Biochemist: How does a nanobody grip a surface made mostly of loops, where a few greasy side chains sit among acids and amides? Our target is a pentapeptide repeat-containing protein from Carboxylicivirga.

Target: MIRPYFEEQDYQGIDFTLEELSQGEYENCLFTNCKMAEICLSNHQFTDCQFINCDFSNAQITHTVFKDVRFKDCKLMGLQFNECNELFFSASFDNCQLPLASFYKRKLKNCAFINCQLHEVDFAECDLSKTKFVDCDLSNALFDNTNLSKVDMSSSYNFTIDPERNNINKAQFSNDQLIGLLGKYQLTVKQ

Starting nanobody: EVQLLESGGGEVQPGGSLRLSCAASGFTVSDASMSWYRQAPGKQREWVSTIAVVGWTYYAESVKGRFTISRDNAKNTLYLQMSSLRAEDTAVYYCAKSRYPRRYPNFEGDYYWGQGTLVTVKP

Structure prediction before any mutation:
């Protein structure tokens, strides 16, 4: 059965929780101010698509294809990117909120997080060595057996990363955030 | 054995308030991400609010500013304080806990569910 194909479409202000987003392949499409909370995207493929100010909170993305997708100003709470199609996975996140999202066991080459809220994101067992982080809040993000070698974390903050369980060789950190590498010791730091 | 028992539902006038409770057993409410869901007649179950292990709270846009999720560790109870209630808030409200300690649930079957408590907002 041939899936529908949508190219260069512009979707503005649509509530997809009320109007079903047609299953199929979307290429070079723009979604602006769309509501997609809790919808099922398992039979959707997005290539070169951009999502601006969209709400994906708790959307189901198992098997969803994201190839060269750009999220800007989006709410991405609870998204399980570890369950999306891994072939050619590539996404950038600009000024997005991703609390409770997961990238568990993913290699995040060609991925960038810029000015994102990454509260409690699961980065366990990820390869982040080719991942860009700029100005990100990593409060309670999980790093366990994670490859952070050579990653520039110097503009990102609030992380806790155990250096004995993660590869931080040649990673870059700002001086004021180095305490995040010592979190497991529960130190009292006096002036 | 995980058990979740909701209470506090009932009839209320528009603009009124209710507080829902979810008594938990078989685990500690502060050790899990806890959520409220609701199901209106003829509709699919929808997410309302989540409180994370570390205490951050998250809300669906339709309830933001009107509902407050909280927990009381001493009573092992999750709460949903609802105010400024509207007719569209009429639904059965469910307390939910992830079945998986490491992962935030993505599917309905990934939760332990309570029996639900009915909230009716009169026209």

Structural biologist: The structures and outcomes here are all computed predictions, not measurements. Numbering runs sequentially along each chain, without an antibody scheme. Each trial alters the best nanobody so far, the template.

Biochemist: V54 in the binder's CDR2 rests against target E120 and N140. Should I expect V54R to boost binding?

Structural biologist: No, expect a decline. No reliable pose emerges, so I can only infer that arginine is hard to accommodate despite the nearby acid.

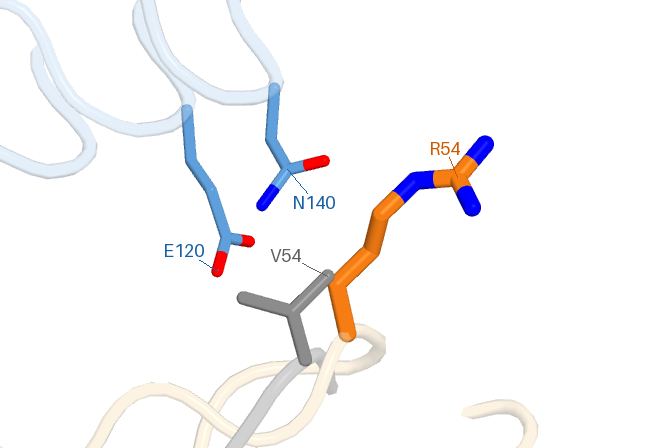
V54R beside target E120 and N140, with the old side chain gray, the new one orange and target residues blue. Here and below, any dashes link polar atoms that lie close in one sampled model; only those that persist from model to model count as bonds in the text.

Biochemist: Binder V53 grazes target E120, while N106 in CDR3 hydrogen-bonds to target T62 and E83 and touches Q80. Is V53N with N106H beneficial, detrimental or neutral?

Structural biologist: Detrimental, by prediction. The pose is uncertain, and neither swap can be blamed separately.

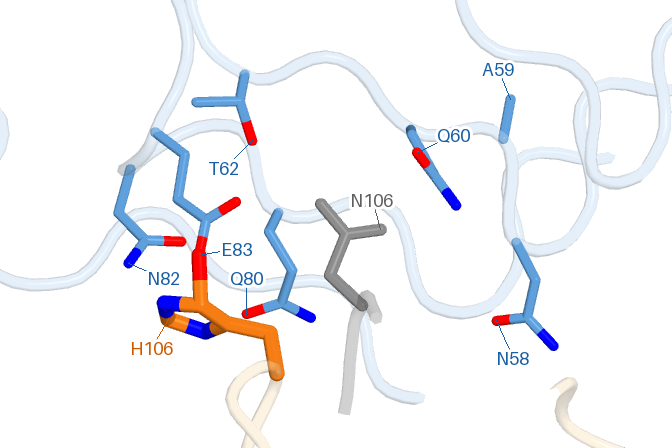
N106H near target T62, Q80 and E83.

Biochemist: Y58 in CDR2 lies against target M77, P99 and L100. Does Y58W impair binding?

Structural biologist: Yes, predicted binding is impaired. There is no dependable pose, but the larger indole may fit this hydrophobic patch poorly.

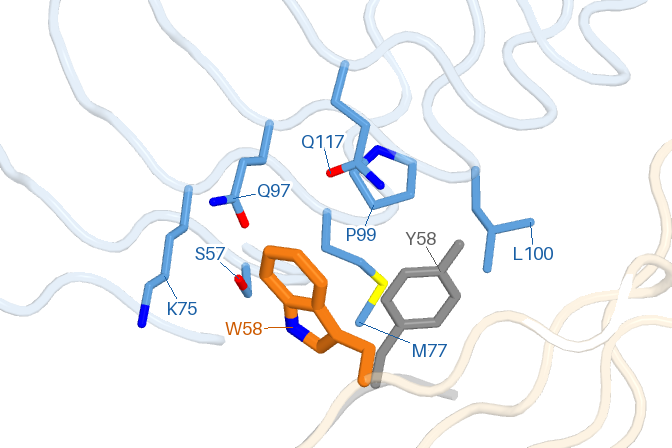
Y58W near target M77, P99 and L100.

Biochemist: Back to binder V54, against target E120 and N140. After V54A, does binding go down?

Structural biologist: No, modelled binding rises sharply, and this becomes the template. A54 keeps both contacts and adds a backbone hydrogen bond to target E120, while binder A52 meets target L100. The smaller side chain may let this version of the loop settle closer.

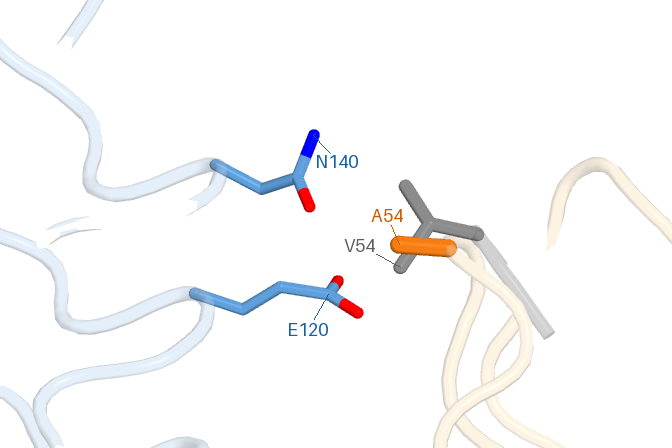
V54A beside target E120 and N140.

Biochemist: In CDR2, W56 leans on target H119, and Y59 has no lasting contact. Is the binder worse after W56E with Y59E?

Structural biologist: No, it is predicted to bind better, and both swaps carry forward. E56 hydrogen-bonds to target H119, a plausible partner for a carboxylate, while E59 finds no steady partner. Binder N106 loses its packing against target Q80 and bonds to the backbone of target A59 and G78. Neither swap earns the credit alone.

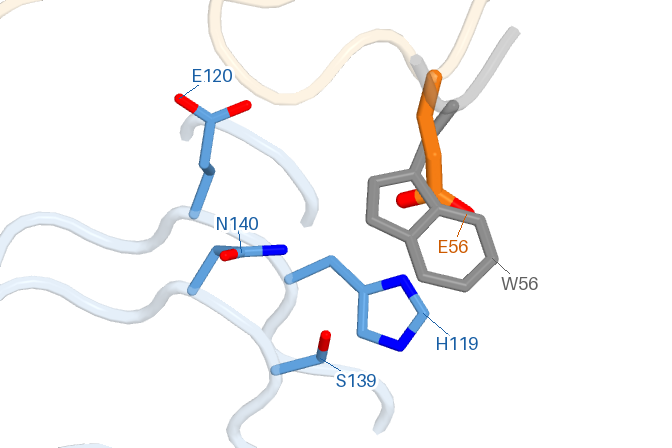
W56E near target H119, E120 and N140.

Biochemist: Binder T50 touches target M77, and binder Y58 covers target M77, P99 and L100. Should I expect a boost from T50P with Y58N?

Structural biologist: No, expect a steep decline, with no trustworthy pose. Proline may distort the strand and asparagine may leave the patch uncovered, but their effects aren't separated.

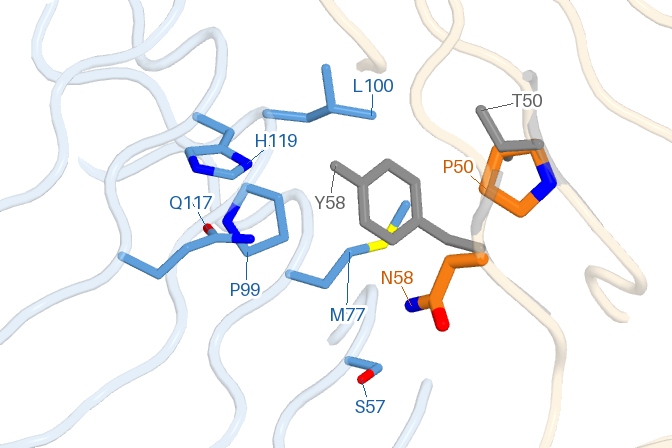
Y58N and T50P, laid onto the earlier design's pose, near target M77, P99 and L100.

Biochemist: S33 in CDR1 makes no stable contact. Which label fits S33L: beneficial, detrimental or neutral?

Structural biologist: Neutral in the prediction, so the template stands. Leucine just brushes target L100, while binder A54 loses its packing on target E120 and N140. Gains and losses may cancel.

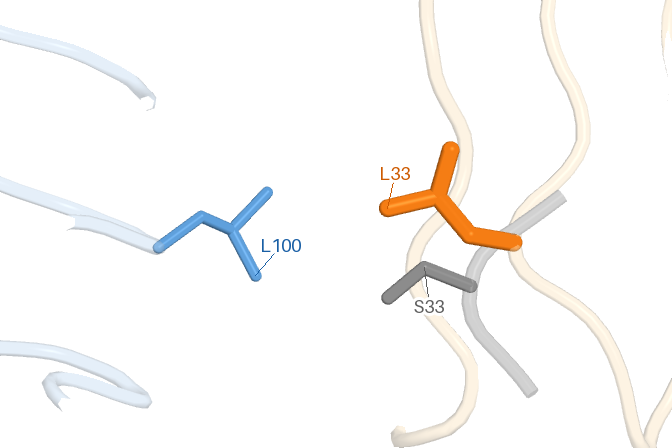
S33L beside target L100.

Biochemist: Binder N106 now bonds to the backbone of target A59 and G78. Does N106D impair binding?

Structural biologist: Yes, computed binding weakens. Aspartate rests against target Q80, with its charge close to target E83. Repulsion and the loss of the amide's hydrogen-bond donor are likely causes.

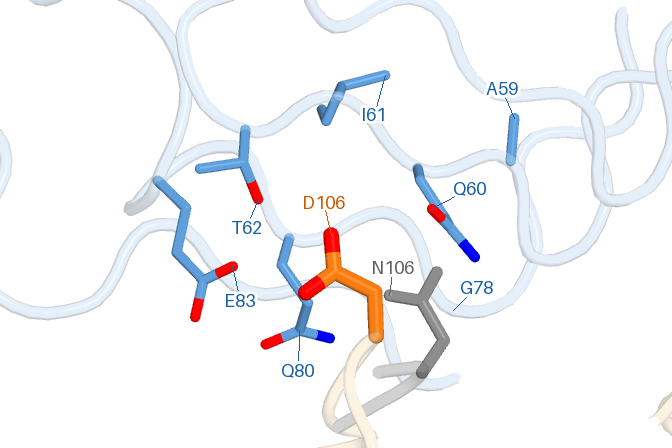
N106D near target A59, G78, Q80 and E83.

Biochemist: F107 in CDR3 sits against target Q60. After F107R, does binding go down?

Structural biologist: No, it is predicted to stay level, and F107 remains. Arginine hydrogen-bonds to target T62 and forms a salt bridge with target E83, perhaps only repaying the lost ring packing.

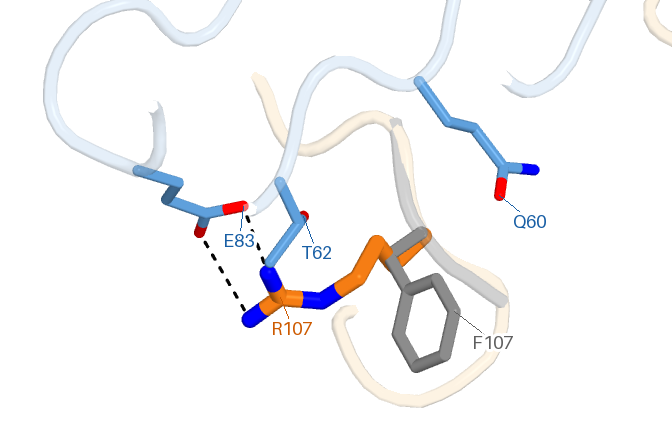
F107R near target Q60, T62 and E83.

Biochemist: Binder V53 now makes a backbone hydrogen bond to target E120. Is V53L worse than the template?

Structural biologist: No, modelled binding is better, and L53 joins the template. Leucine itself only skims target E120. Binder N106 trades its bonds to the target backbone for contact with Q80 and a hydrogen bond to E83, and binder Y104 loses a backbone bond to target Q80. The benefit may be indirect, since local contacts don't explain it.

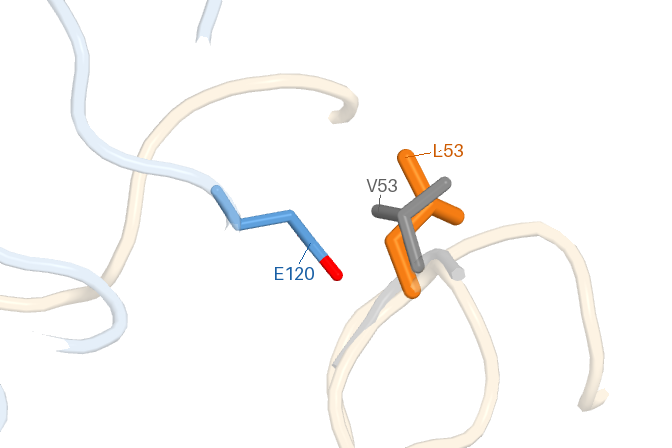
V53L beside target E120.

Biochemist: Binder A54 nestles against target E120 and N140, with a backbone bond to E120. Should I expect A54V to boost binding?

Structural biologist: No, expect little change, so alanine stays. Valine keeps the packing without the bond. Alanine's earlier advantage therefore seems to depend on the surrounding CDR2, which has since changed, rather than on that bond alone.

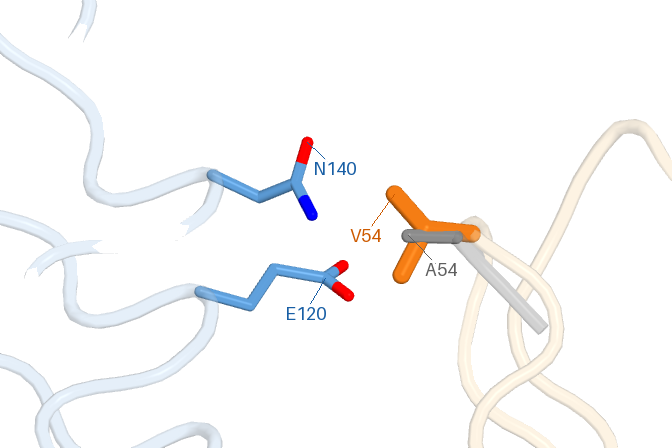
A54V beside target E120 and N140.

Biochemist: Binder F107 still lies against target Q60. How would you label F107L?

Structural biologist: Detrimental, as modelled. Leucine makes only glancing contact with target Q60, T62 and E83. It apparently supplies neither the ring's broad face nor arginine's compensating polar bonds.

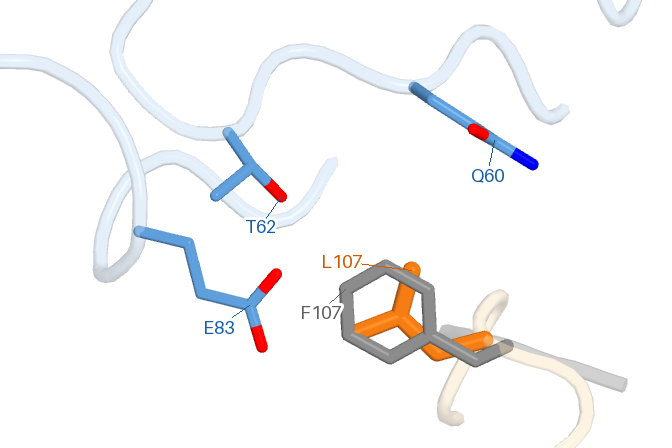
F107L near target Q60, T62 and E83.

Biochemist: Y104 in CDR3 hydrogen-bonds to target N58 and touches M77, G78 and L100, while binder A54 meets target E120 and N140. Does A54N with Y104V impair binding?

Structural biologist: Yes, predicted binding is severely impaired, and no convincing pose emerges. Valine lacks tyrosine's reach and hydroxyl, which probably matters, although A54N may contribute.

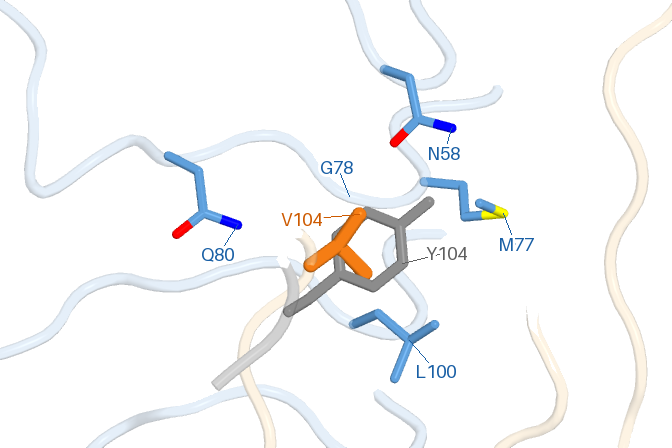
Y104V near target N58, M77, G78 and L100.

Biochemist: Binder N106 touches target Q80, hydrogen-bonds to E83 and has a backbone bond to Q60. After N106K, does binding go down?

Structural biologist: Yes, it falls a long way in the prediction. Lysine bonds to the backbone of target N58 and A59 and lies against N58 and Q80, forming no salt bridge with E83. With aspartate also unfavorable, a compact neutral amide seems to suit this spot.

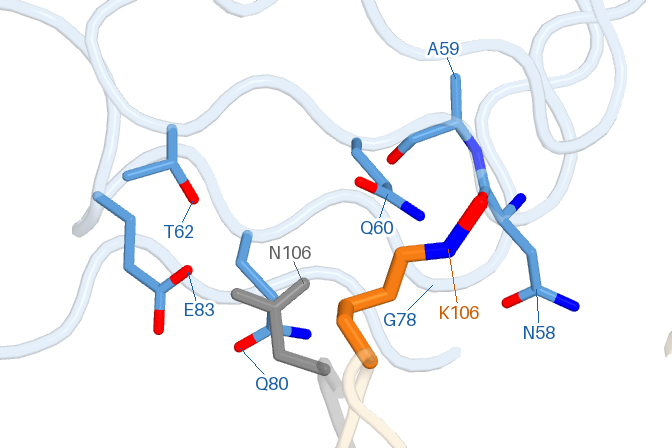
N106K near target N58, A59, Q80 and E83.

Biochemist: Binder Y58 covers target M77, P99 and L100, and binder E59 now has a backbone bond to target K75. Is Y58W with E59M worse than the template?

Structural biologist: Yes, it is expected to bind worse. Tryptophan keeps target M77 and P99 but loses L100, and methionine holds no steady contact. Binder N106 loses both hydrogen bonds, and F107 leaves target Q60. That fits the earlier Y58W trial, though E59M's share is unknown.

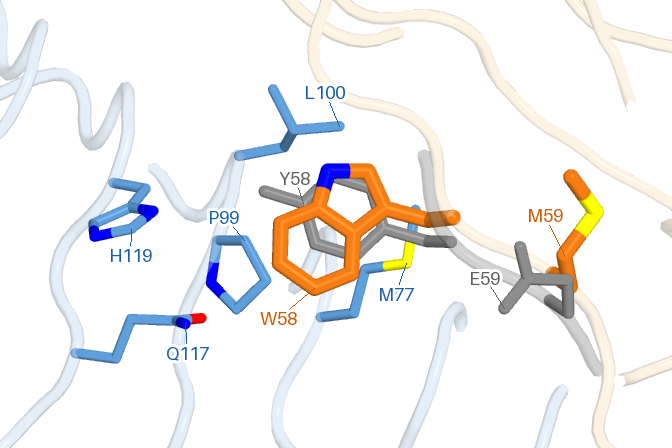
Y58W and E59M near target M77, P99 and L100.

Biochemist: Which design ranks highest overall?

Structural biologist: The one carrying V53L, V54A, W56E and Y59E. It is predicted to bind far better than the start, with a confidently modelled interface.

Its sequence: EVQLLESGGGEVQPGGSLRLSCAASGFTVSDASMSWYRQAPGKQREWVSTIALAGETYEAESVKGRFTISRDNAKNTLYLQMSSLRAEDTAVYYCAKSRYPRRYPNFEGDYYWGQGTLVTVKP

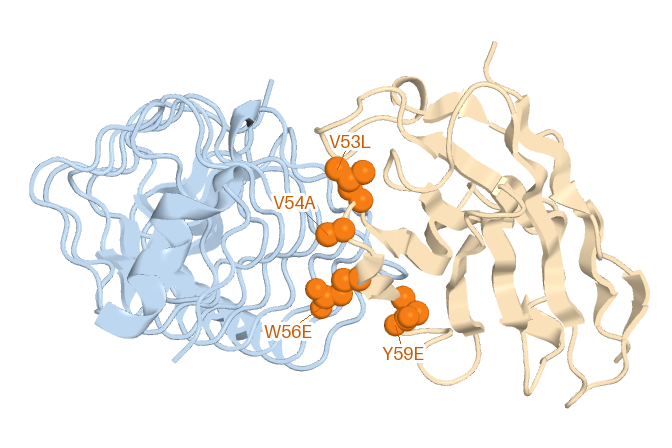
The whole final complex, with the target pale blue, the binder pale orange and side chains that differ from the start as orange spheres.

Biochemist: So what does this target want from a binder?

Structural biologist: The predictions favor tyrosines at binder positions 58 and 104, covering the patch around target M77 and L100 alongside binder W47, T50 and A52. They favor asparagine at 106, by target Q80 and E83, and at 107 either phenylalanine for packing or arginine for polar bonds.

In CDR2, they favor leucine at 53 and a small residue at 54 against target E120 and N140: alanine, though valine does about as well in the final loop. Glutamates at 56 and 59 are favored as a pair, facing target H119 and K75.

They argue against arginine at 54, tryptophan at 58, aspartate or lysine at 106 and leucine at 107. Avoid shrinking either tyrosine too, although that warning rests on paired swaps.